Side-chain edits to a minibinder against a bacterial glutaredoxin

Target, a bacterial glutaredoxin: MAQITVYALSTCPYCKKAKTLLKELGADFEAIDVDLLPKEEQNKILEIVKKLADSCNPKVNPGFPTIVKGKTIIVGFNETKIKGLV

Starting binder, a helical design of 75 residues: SNNESPSEAAERAEITRLIYAMNPELDEATKGMSEEERAEAFSRLNTEALEVQNKGGVPGAEAVMKAIVAEYRAR

Structure prediction before any mutation:
């Protein structure tokens, strides 16, 4: 039911690794390469990513990838947590 | 991305080139660290470059990227 959303940067190796892992697991996900969007949209998504990191843990720095499924938020690449979404 | 002016497209292309040049240097600088620590380093490089680009353009982003790589090399 809940779709997986991957907030990504096209130039980041660990964003590519997260997408590859999700594909290998057969997950249905949408990836948004934030760096390829117009600046206004980039800034809006950067604010979303910051809020998601804060809601997860205020001491966690916002970063990419940020992966969301329903209420679950994964900040950064973590193979075990990503596998747990599927 | 289709709404991007030609000068904005050129700036993005140059930042992309710089990141791809810095990625192997950061990979070497973080060799031996855990996968989680390395992932955080790359997230930091790419995120900071993008944020500085939005404020200060290519020279600001390049300076930040070089400083980050130097920090990891010093560890």
């Amino acid at each position: 039911m809940a779709q997986i959303t991957v907030y990504a940067l096209s130039t980041c190796p660990y964003c590519k690794k997260a997408k590859t892992l999700l594909k290998e697991l057969g997950a249905d996900f949408e990836a948004i390469d934030v760096d390829l969007l117009p600046k206004e949209e980039q800034n809006k998504i950067l604010e979303i990513v910051k809020k998601l990191a804060d809601s997860c843990n205020p001491k966690v720095n916002p970063g990419f990838p940020t992966i969301v499924k329903g209420k679950t938020i994964i900040v950064g690449f973590n193979e075990t947590k990503i596998k747990g979404l599927v | 991305s289709n709404n991007e002016s030609p000068s904005e497209a050129a700036e993005r292309a140059e930042i992309t080139r710089l990141i791809y040049a810095m990625n192997p240097e950061l990979d070497e600088a973080t060799k031996g660290m855990s996968e989680e620590e390395r992932a955080e380093a790359f997230s930091r490089l790419n995120t900071e470059a993008l944020e500085v680009q939005n404020k200060g353009g290519v020279p600001g982003a390049e300076a930040v990227m070089k400083a980050i790589v130097a920090e990891y090399r010093a560890r």

The site centred on the target's Thr11, Cys12, Pro13 and Tyr14, together with the backbone of its Phe64. On one side lay the target's Lys17 and Phe77, and on the other a helical stretch carrying Lys39, Asn43, Leu46 and Lys50. The binder laid its second helix across this surface, with support from its first. All structures and outcomes here were computed, and none was confirmed by experiment. Each trial edited the current lead, the best design up to that point, and was compared with it.

Under Arg38Met, the first trial, the predicted interface became far weaker. Arg38, in the binder's second helix, had rested against the target's Tyr14. Methionine kept a long side chain but gave up the flat, positively charged group that suits an aromatic ring, which may have mattered. The variant could not be placed reliably on the target, so its contacts were unknown, and the starting design remained the current lead.

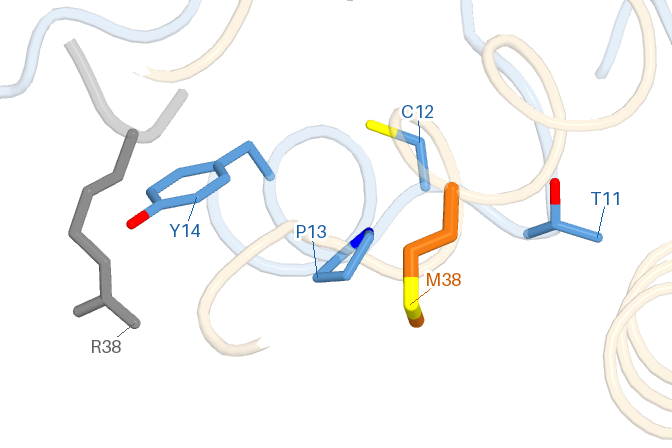
Arg38Met laid onto the earlier design's pose, with the old side chain in gray, the new one in orange and the target's Thr11, Cys12, Pro13 and Tyr14 in blue. Here and below, any dashes link polar atoms that lie close in one sampled model; some don't hold up in repeat predictions, and the text doesn't count them.

The binder was next changed by Ala39Glu, and predicted binding was impaired, so the edit was dropped. Ala39 had touched the target's Tyr14. Glutamate also reached Gly76 and Phe77, hydrogen bonding to the latter's backbone. Meanwhile the binder's Glu35, one turn away, traded its packing against Tyr14 and Phe77 for a hydrogen bond to Tyr14. Placing a charge among aromatic rings may have cost more than the new bonds returned.

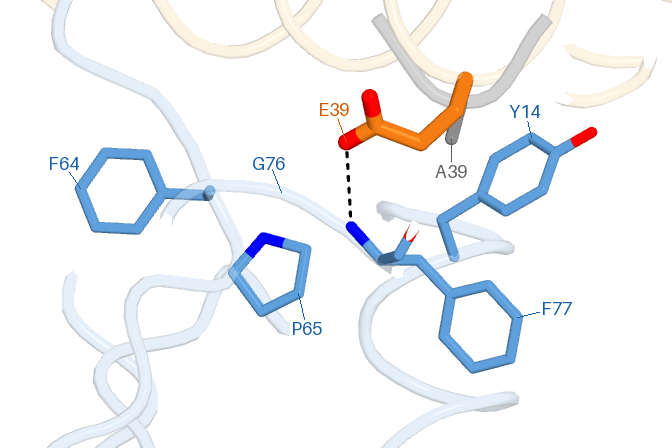
Ala39Glu beside the target's Tyr14, Gly76 and Phe77.

Incorporating Asn46Tyr sharply reduced predicted affinity. From the middle of the second helix, Asn46 had hydrogen bonded to the target's Thr11 and lain against Cys12. The tyrosine variant gave no trustworthy arrangement of the complex and was discarded. Its ring was plausibly too large for a space that suited a small amide.

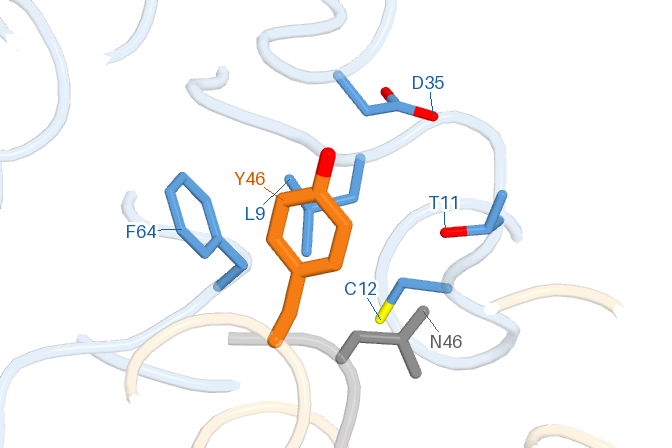
Asn46Tyr with the target's Thr11, Cys12 and Phe64.

With Arg12Lys, predicted affinity for the target was maintained. Arg12, in the first helix, had leaned on the target's Leu36, whereas lysine hydrogen bonded to the backbone of Leu36 and Leu37. The charge was preserved and one contact seemingly paid for the other. The current lead kept its arginine.

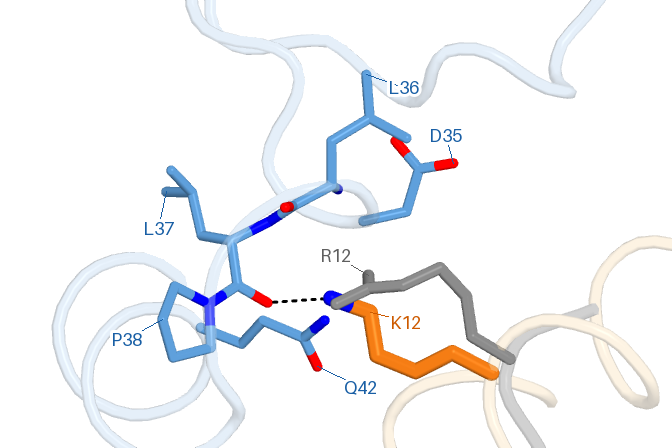
Arg12Lys near the target's Leu36 and Leu37.

Under Pro24Ala/Asn54Gln/Gly57Asp, the modelled interface became stronger, and all three edits entered the current lead. Asn54, late in the second helix, had hydrogen bonded to the target's Asn43, and the longer glutamine reached both Gln42 and Asn43. Binder positions 24, in the first helix, and 57, in a loop, made no consistent target contact before or after. Gln54 offered the most visible explanation, but the edits were never separated, so none could take the credit.

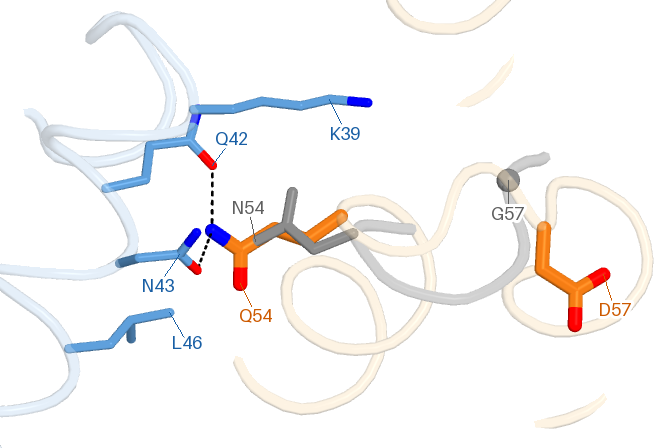
Asn54Gln and Gly57Asp with the target's Lys39, Gln42, Asn43 and Leu46.

The binder was then changed by Leu50Phe, and predicted binding was enhanced. In the current lead, Leu50 of the second helix had touched the target's Asp35 and Leu46. Phenylalanine kept both and added Leu9, Val34, Gln42 and Phe64, suggesting that the ring filled a largely hydrophobic hollow that leucine had only partly occupied. Elsewhere, the binder's Ala39 met the target's Phe77, and the binder's Thr47 settled against the target's Gly63 and hydrogen bonded to the backbone of Phe64. The edit was carried forward.

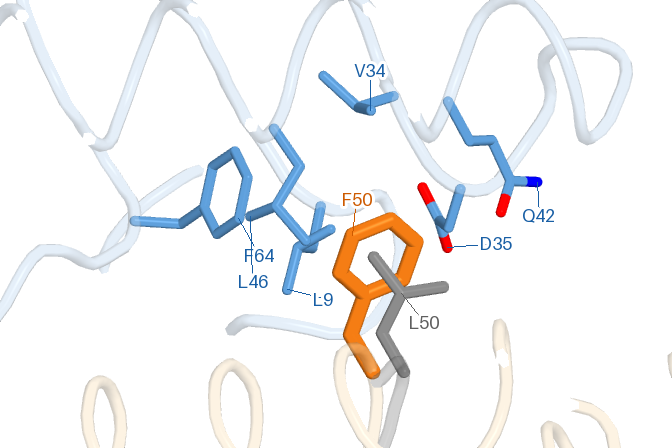
Leu50Phe among the target's Leu9, Val34, Asp35, Gln42, Leu46 and Phe64.

Incorporating Asn46Asp reduced predicted affinity, and asparagine stayed. Aspartate still lay against the target's Cys12, but the hydrogen bond to Thr11 was gone. The two side chains have nearly the same shape, yet aspartate is charged and cannot donate a hydrogen bond. Together with the tyrosine result, this suggested that the position needed both the size and the chemistry of a small amide.

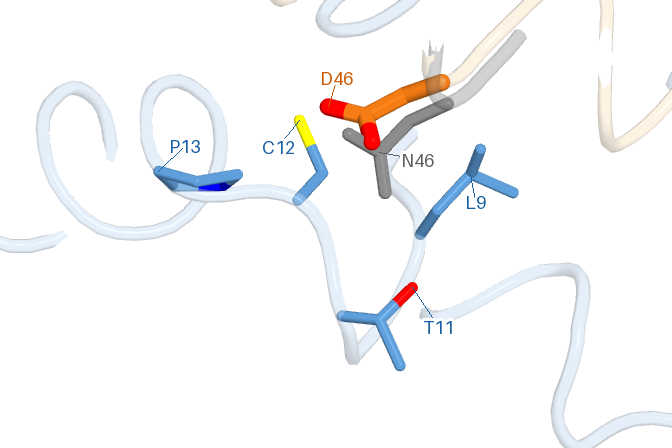
Asn46Asp beside the target's Thr11 and Cys12.

With Gly56Tyr, computed affinity improved, and the variant became the current lead. Gly56, in the loop after the second helix, had only grazed the target's Lys39, while tyrosine formed a hydrogen bond with it. The added reach probably helped, and replacing glycine may also have made the loop less flexible.

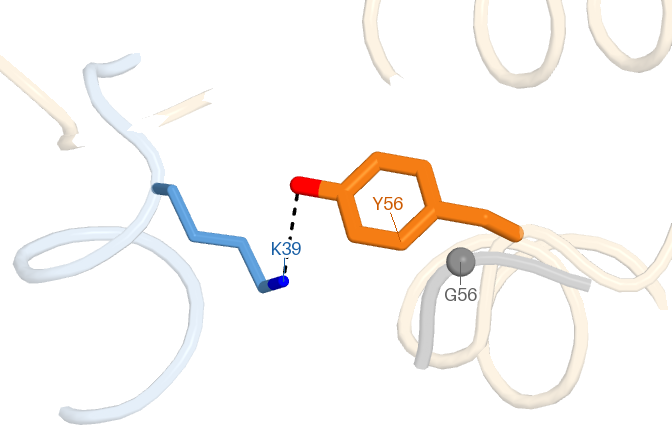
Gly56Tyr with the target's Lys39.

Under Asn2Gly, the predicted interface became neither stronger nor weaker, and the edit was not kept. Asn2, near the binder's amino terminus, had brushed the target's Pro38 and Lys39, and glycine retained only faint contact with Lys39. There was apparently little to lose here.

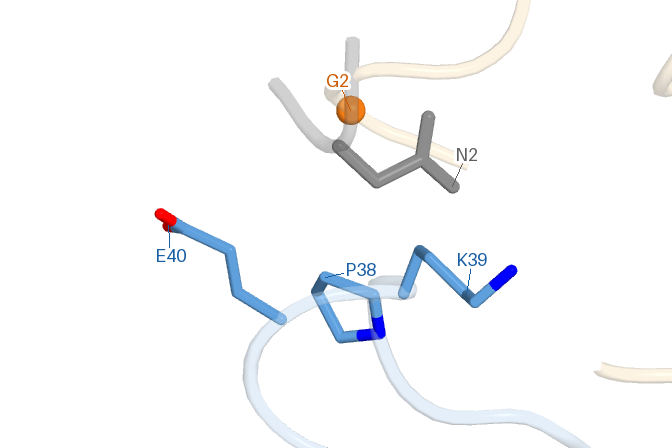
Asn2Gly near the target's Pro38, Lys39 and Glu40.

Changing the binder by Ser7Glu/Ser43Arg/Ala70Glu had no net effect on predicted binding, so the current lead stood. Ser43, in the second helix, had hydrogen bonded to the backbone of the target's Phe64. Arginine bonded to the backbone of Pro62 instead and lay along Asn61 and Gly63. Binder positions 7 and 70, in the first and third helices, had no lasting target contact in either form. One backbone bond may have substituted for another, although opposing effects among the edits could not be excluded.

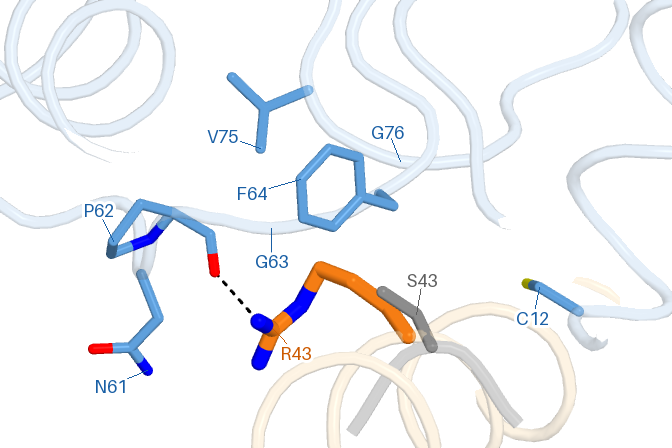
Ser43Arg with the target's Asn61, Pro62, Gly63 and Phe64.

Incorporating Thr47Ile greatly reduced predicted affinity, and the edit was rejected. Like threonine, isoleucine sat against the target's Gly63 and Phe64, but it had no hydroxyl to bond with the Phe64 backbone. The bond from the binder's Asn46 to the target's Thr11 also disappeared. The binder's Glu51 gained contact with the target's Leu46 and a salt bridge to Lys50, which evidently did not compensate.

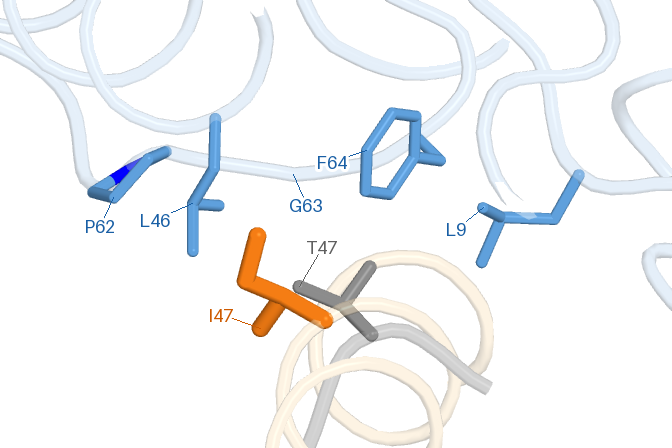
Thr47Ile beside the target's Gly63 and Phe64.

With Thr47Met, expected affinity worsened, though less severely. Methionine stretched to the target's Leu46, Lys50 and Pro62 and still touched Phe64, but lost Gly63 and the backbone hydrogen bond. The binder's Phe50 also lost contact with Phe64, while its Glu51 and Gln54 gained links to the target's Lys50 and Asn43, respectively. These additions may have softened the loss of the hydroxyl, but threonine was retained.

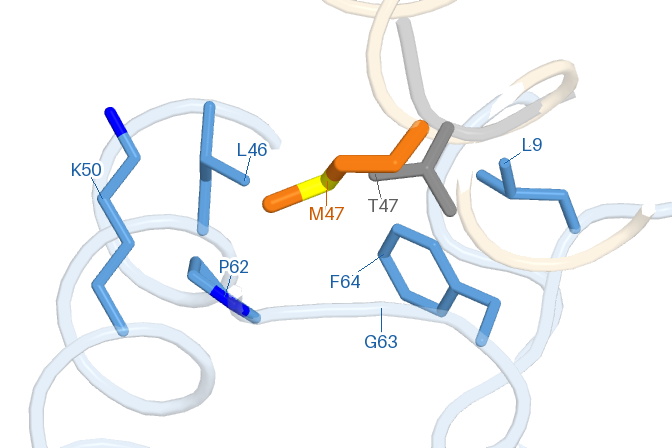
Thr47Met with the target's Leu46, Lys50, Pro62 and Phe64.

Under Arg38Lys, the modelled interface was about as strong as before, and arginine stayed. Lysine rested on the target's Tyr14 just as arginine had. Set beside the methionine result on the starting design, this suggested that a positive charge near the ring mattered more than the exact group carrying it.

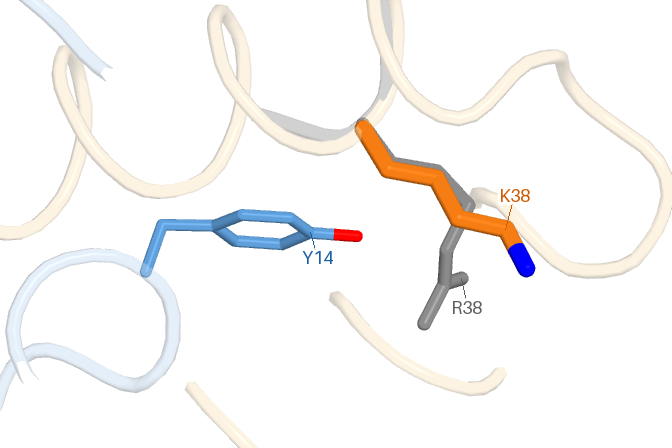
Arg38Lys beside the target's Tyr14.

The binder was changed by Ser43Thr, with no net effect on computed binding. Threonine preserved the hydroxyl and the hydrogen bond to the backbone of the target's Phe64, and added contact with Gly63. Its extra methyl group seemed to fit without contributing much, and the edit was not adopted.

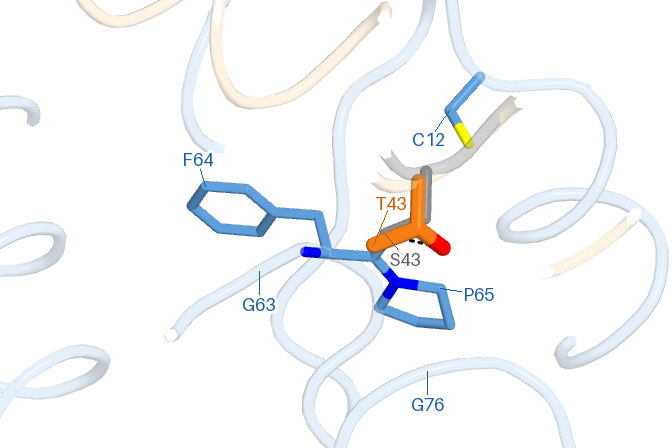
Ser43Thr with the target's Gly63 and Phe64.

Incorporating Thr47Val cut predicted affinity steeply, leaving the current lead unchanged. Valine was the most informative substitute at this position, since it has nearly threonine's shape with a methyl in place of the hydroxyl. Packing against the target's Gly63 and Phe64 survived, and only the hydrogen bond to the Phe64 backbone vanished. Isoleucine, methionine and valine all lacked that bond, making its loss the likeliest common cause.

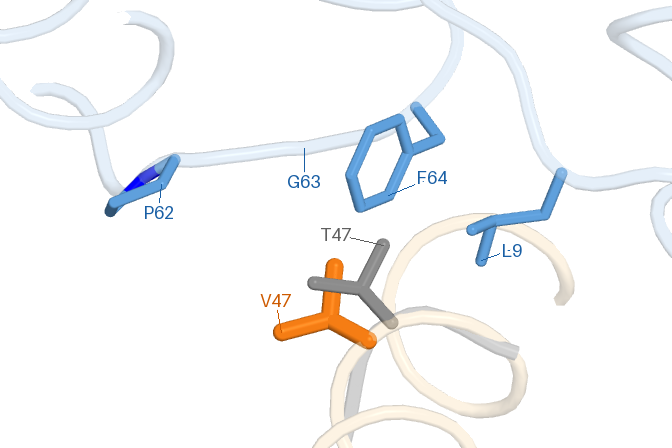
Thr47Val near the target's Leu9, Pro62, Gly63 and Phe64.

With Ala39Leu/Glu51Asp/Tyr56Gln, predicted affinity worsened greatly, and the set was discarded. Leu39 touched the target's Tyr14 and Phe77 as alanine had. Asp51 lost glutamate's slight contact with the target's Leu46 and Lys50, and Gln56 merely skimmed Lys39, without tyrosine's hydrogen bond. In addition, the binder's Arg38 left the target's Tyr14, and its Ser43 and Asn46 lost their bonds to Phe64 and Thr11. The bulkier leucine might have pushed the helix away, but the trial did not isolate it.

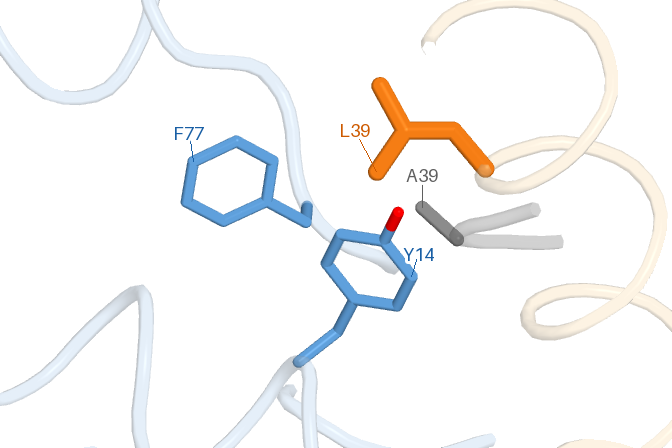
Ala39Leu beside the target's Tyr14 and Phe77.

Under Asn2Trp/Phe42Tyr/Tyr56Gln, the predicted interface became far weaker, and none of the edits was kept. Trp2 lost asparagine's faint contacts with the target's Pro38 and Lys39, and Gln56 lost the hydrogen bond to Lys39. Tyr42, in the second helix, covered the target's Pro13 and Tyr14 as phenylalanine had, and the binder's Glu51 gained packing against the target's Leu46. Tyr56Gln was a suspect because it had also appeared in the preceding trial, but it was never tried alone, and burying the new hydroxyl of Tyr42 could also have carried a cost.

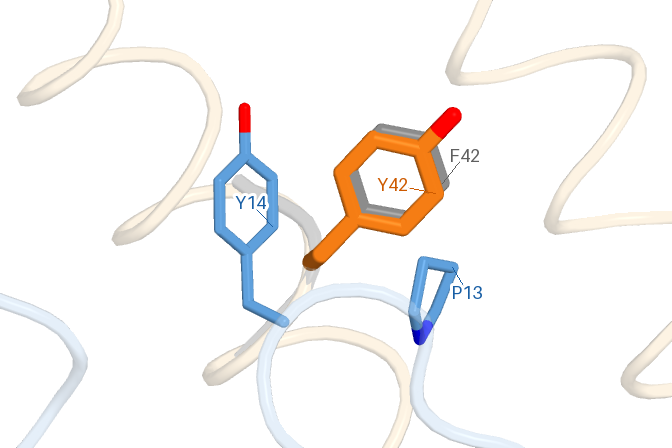
Phe42Tyr with the target's Pro13 and Tyr14.

The best design overall carried Pro24Ala/Leu50Phe/Asn54Gln/Gly56Tyr/Gly57Asp. It was predicted to bind far better than the starting design, and its interface was modelled with confidence.

Final binder: SNNESPSEAAERAEITRLIYAMNAELDEATKGMSEEERAEAFSRLNTEAFEVQQKYDVPGAEAVMKAIVAEYRAR

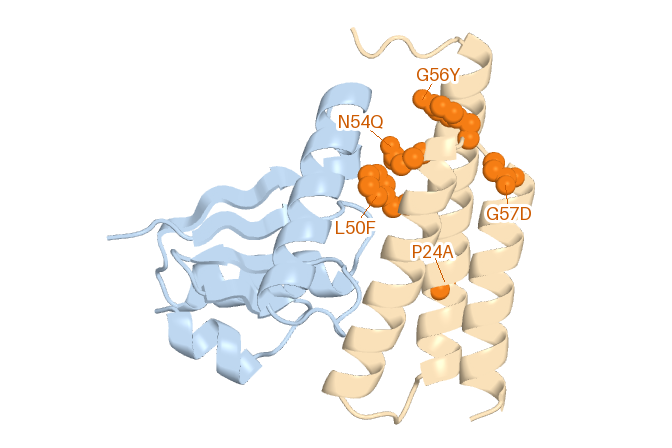
The whole final complex, with the target in pale blue, the binder in pale orange and the side chains that differ from the start as orange spheres.

Against this target, the predictions favored a second helix with small polar side chains at its centre: Asn46 bonding to the target's Thr11, and Thr47 bonding to the backbone of its Phe64. Binder position 43 was more forgiving, accepting serine or threonine. Beside this centre, they favored phenylalanine at binder position 50, in the hollow lined by the target's Leu9, Val34, Leu46 and Phe64. Around the target's Tyr14, the preferred binder had arginine or lysine at 38, and retained a small alanine at 39 and phenylalanine at 42. At the other end, the binder's Tyr56 reached the target's Lys39, and its Gln54, favored as part of a group of edits, reached Gln42.

The predictions argued against nonpolar replacements at binder position 47, a bulky or acidic residue at 46, glutamate at 39 and loss of the charge at 38. Extra contacts paid off when the central hydrogen bonds stayed intact and the new side chain suited its surroundings.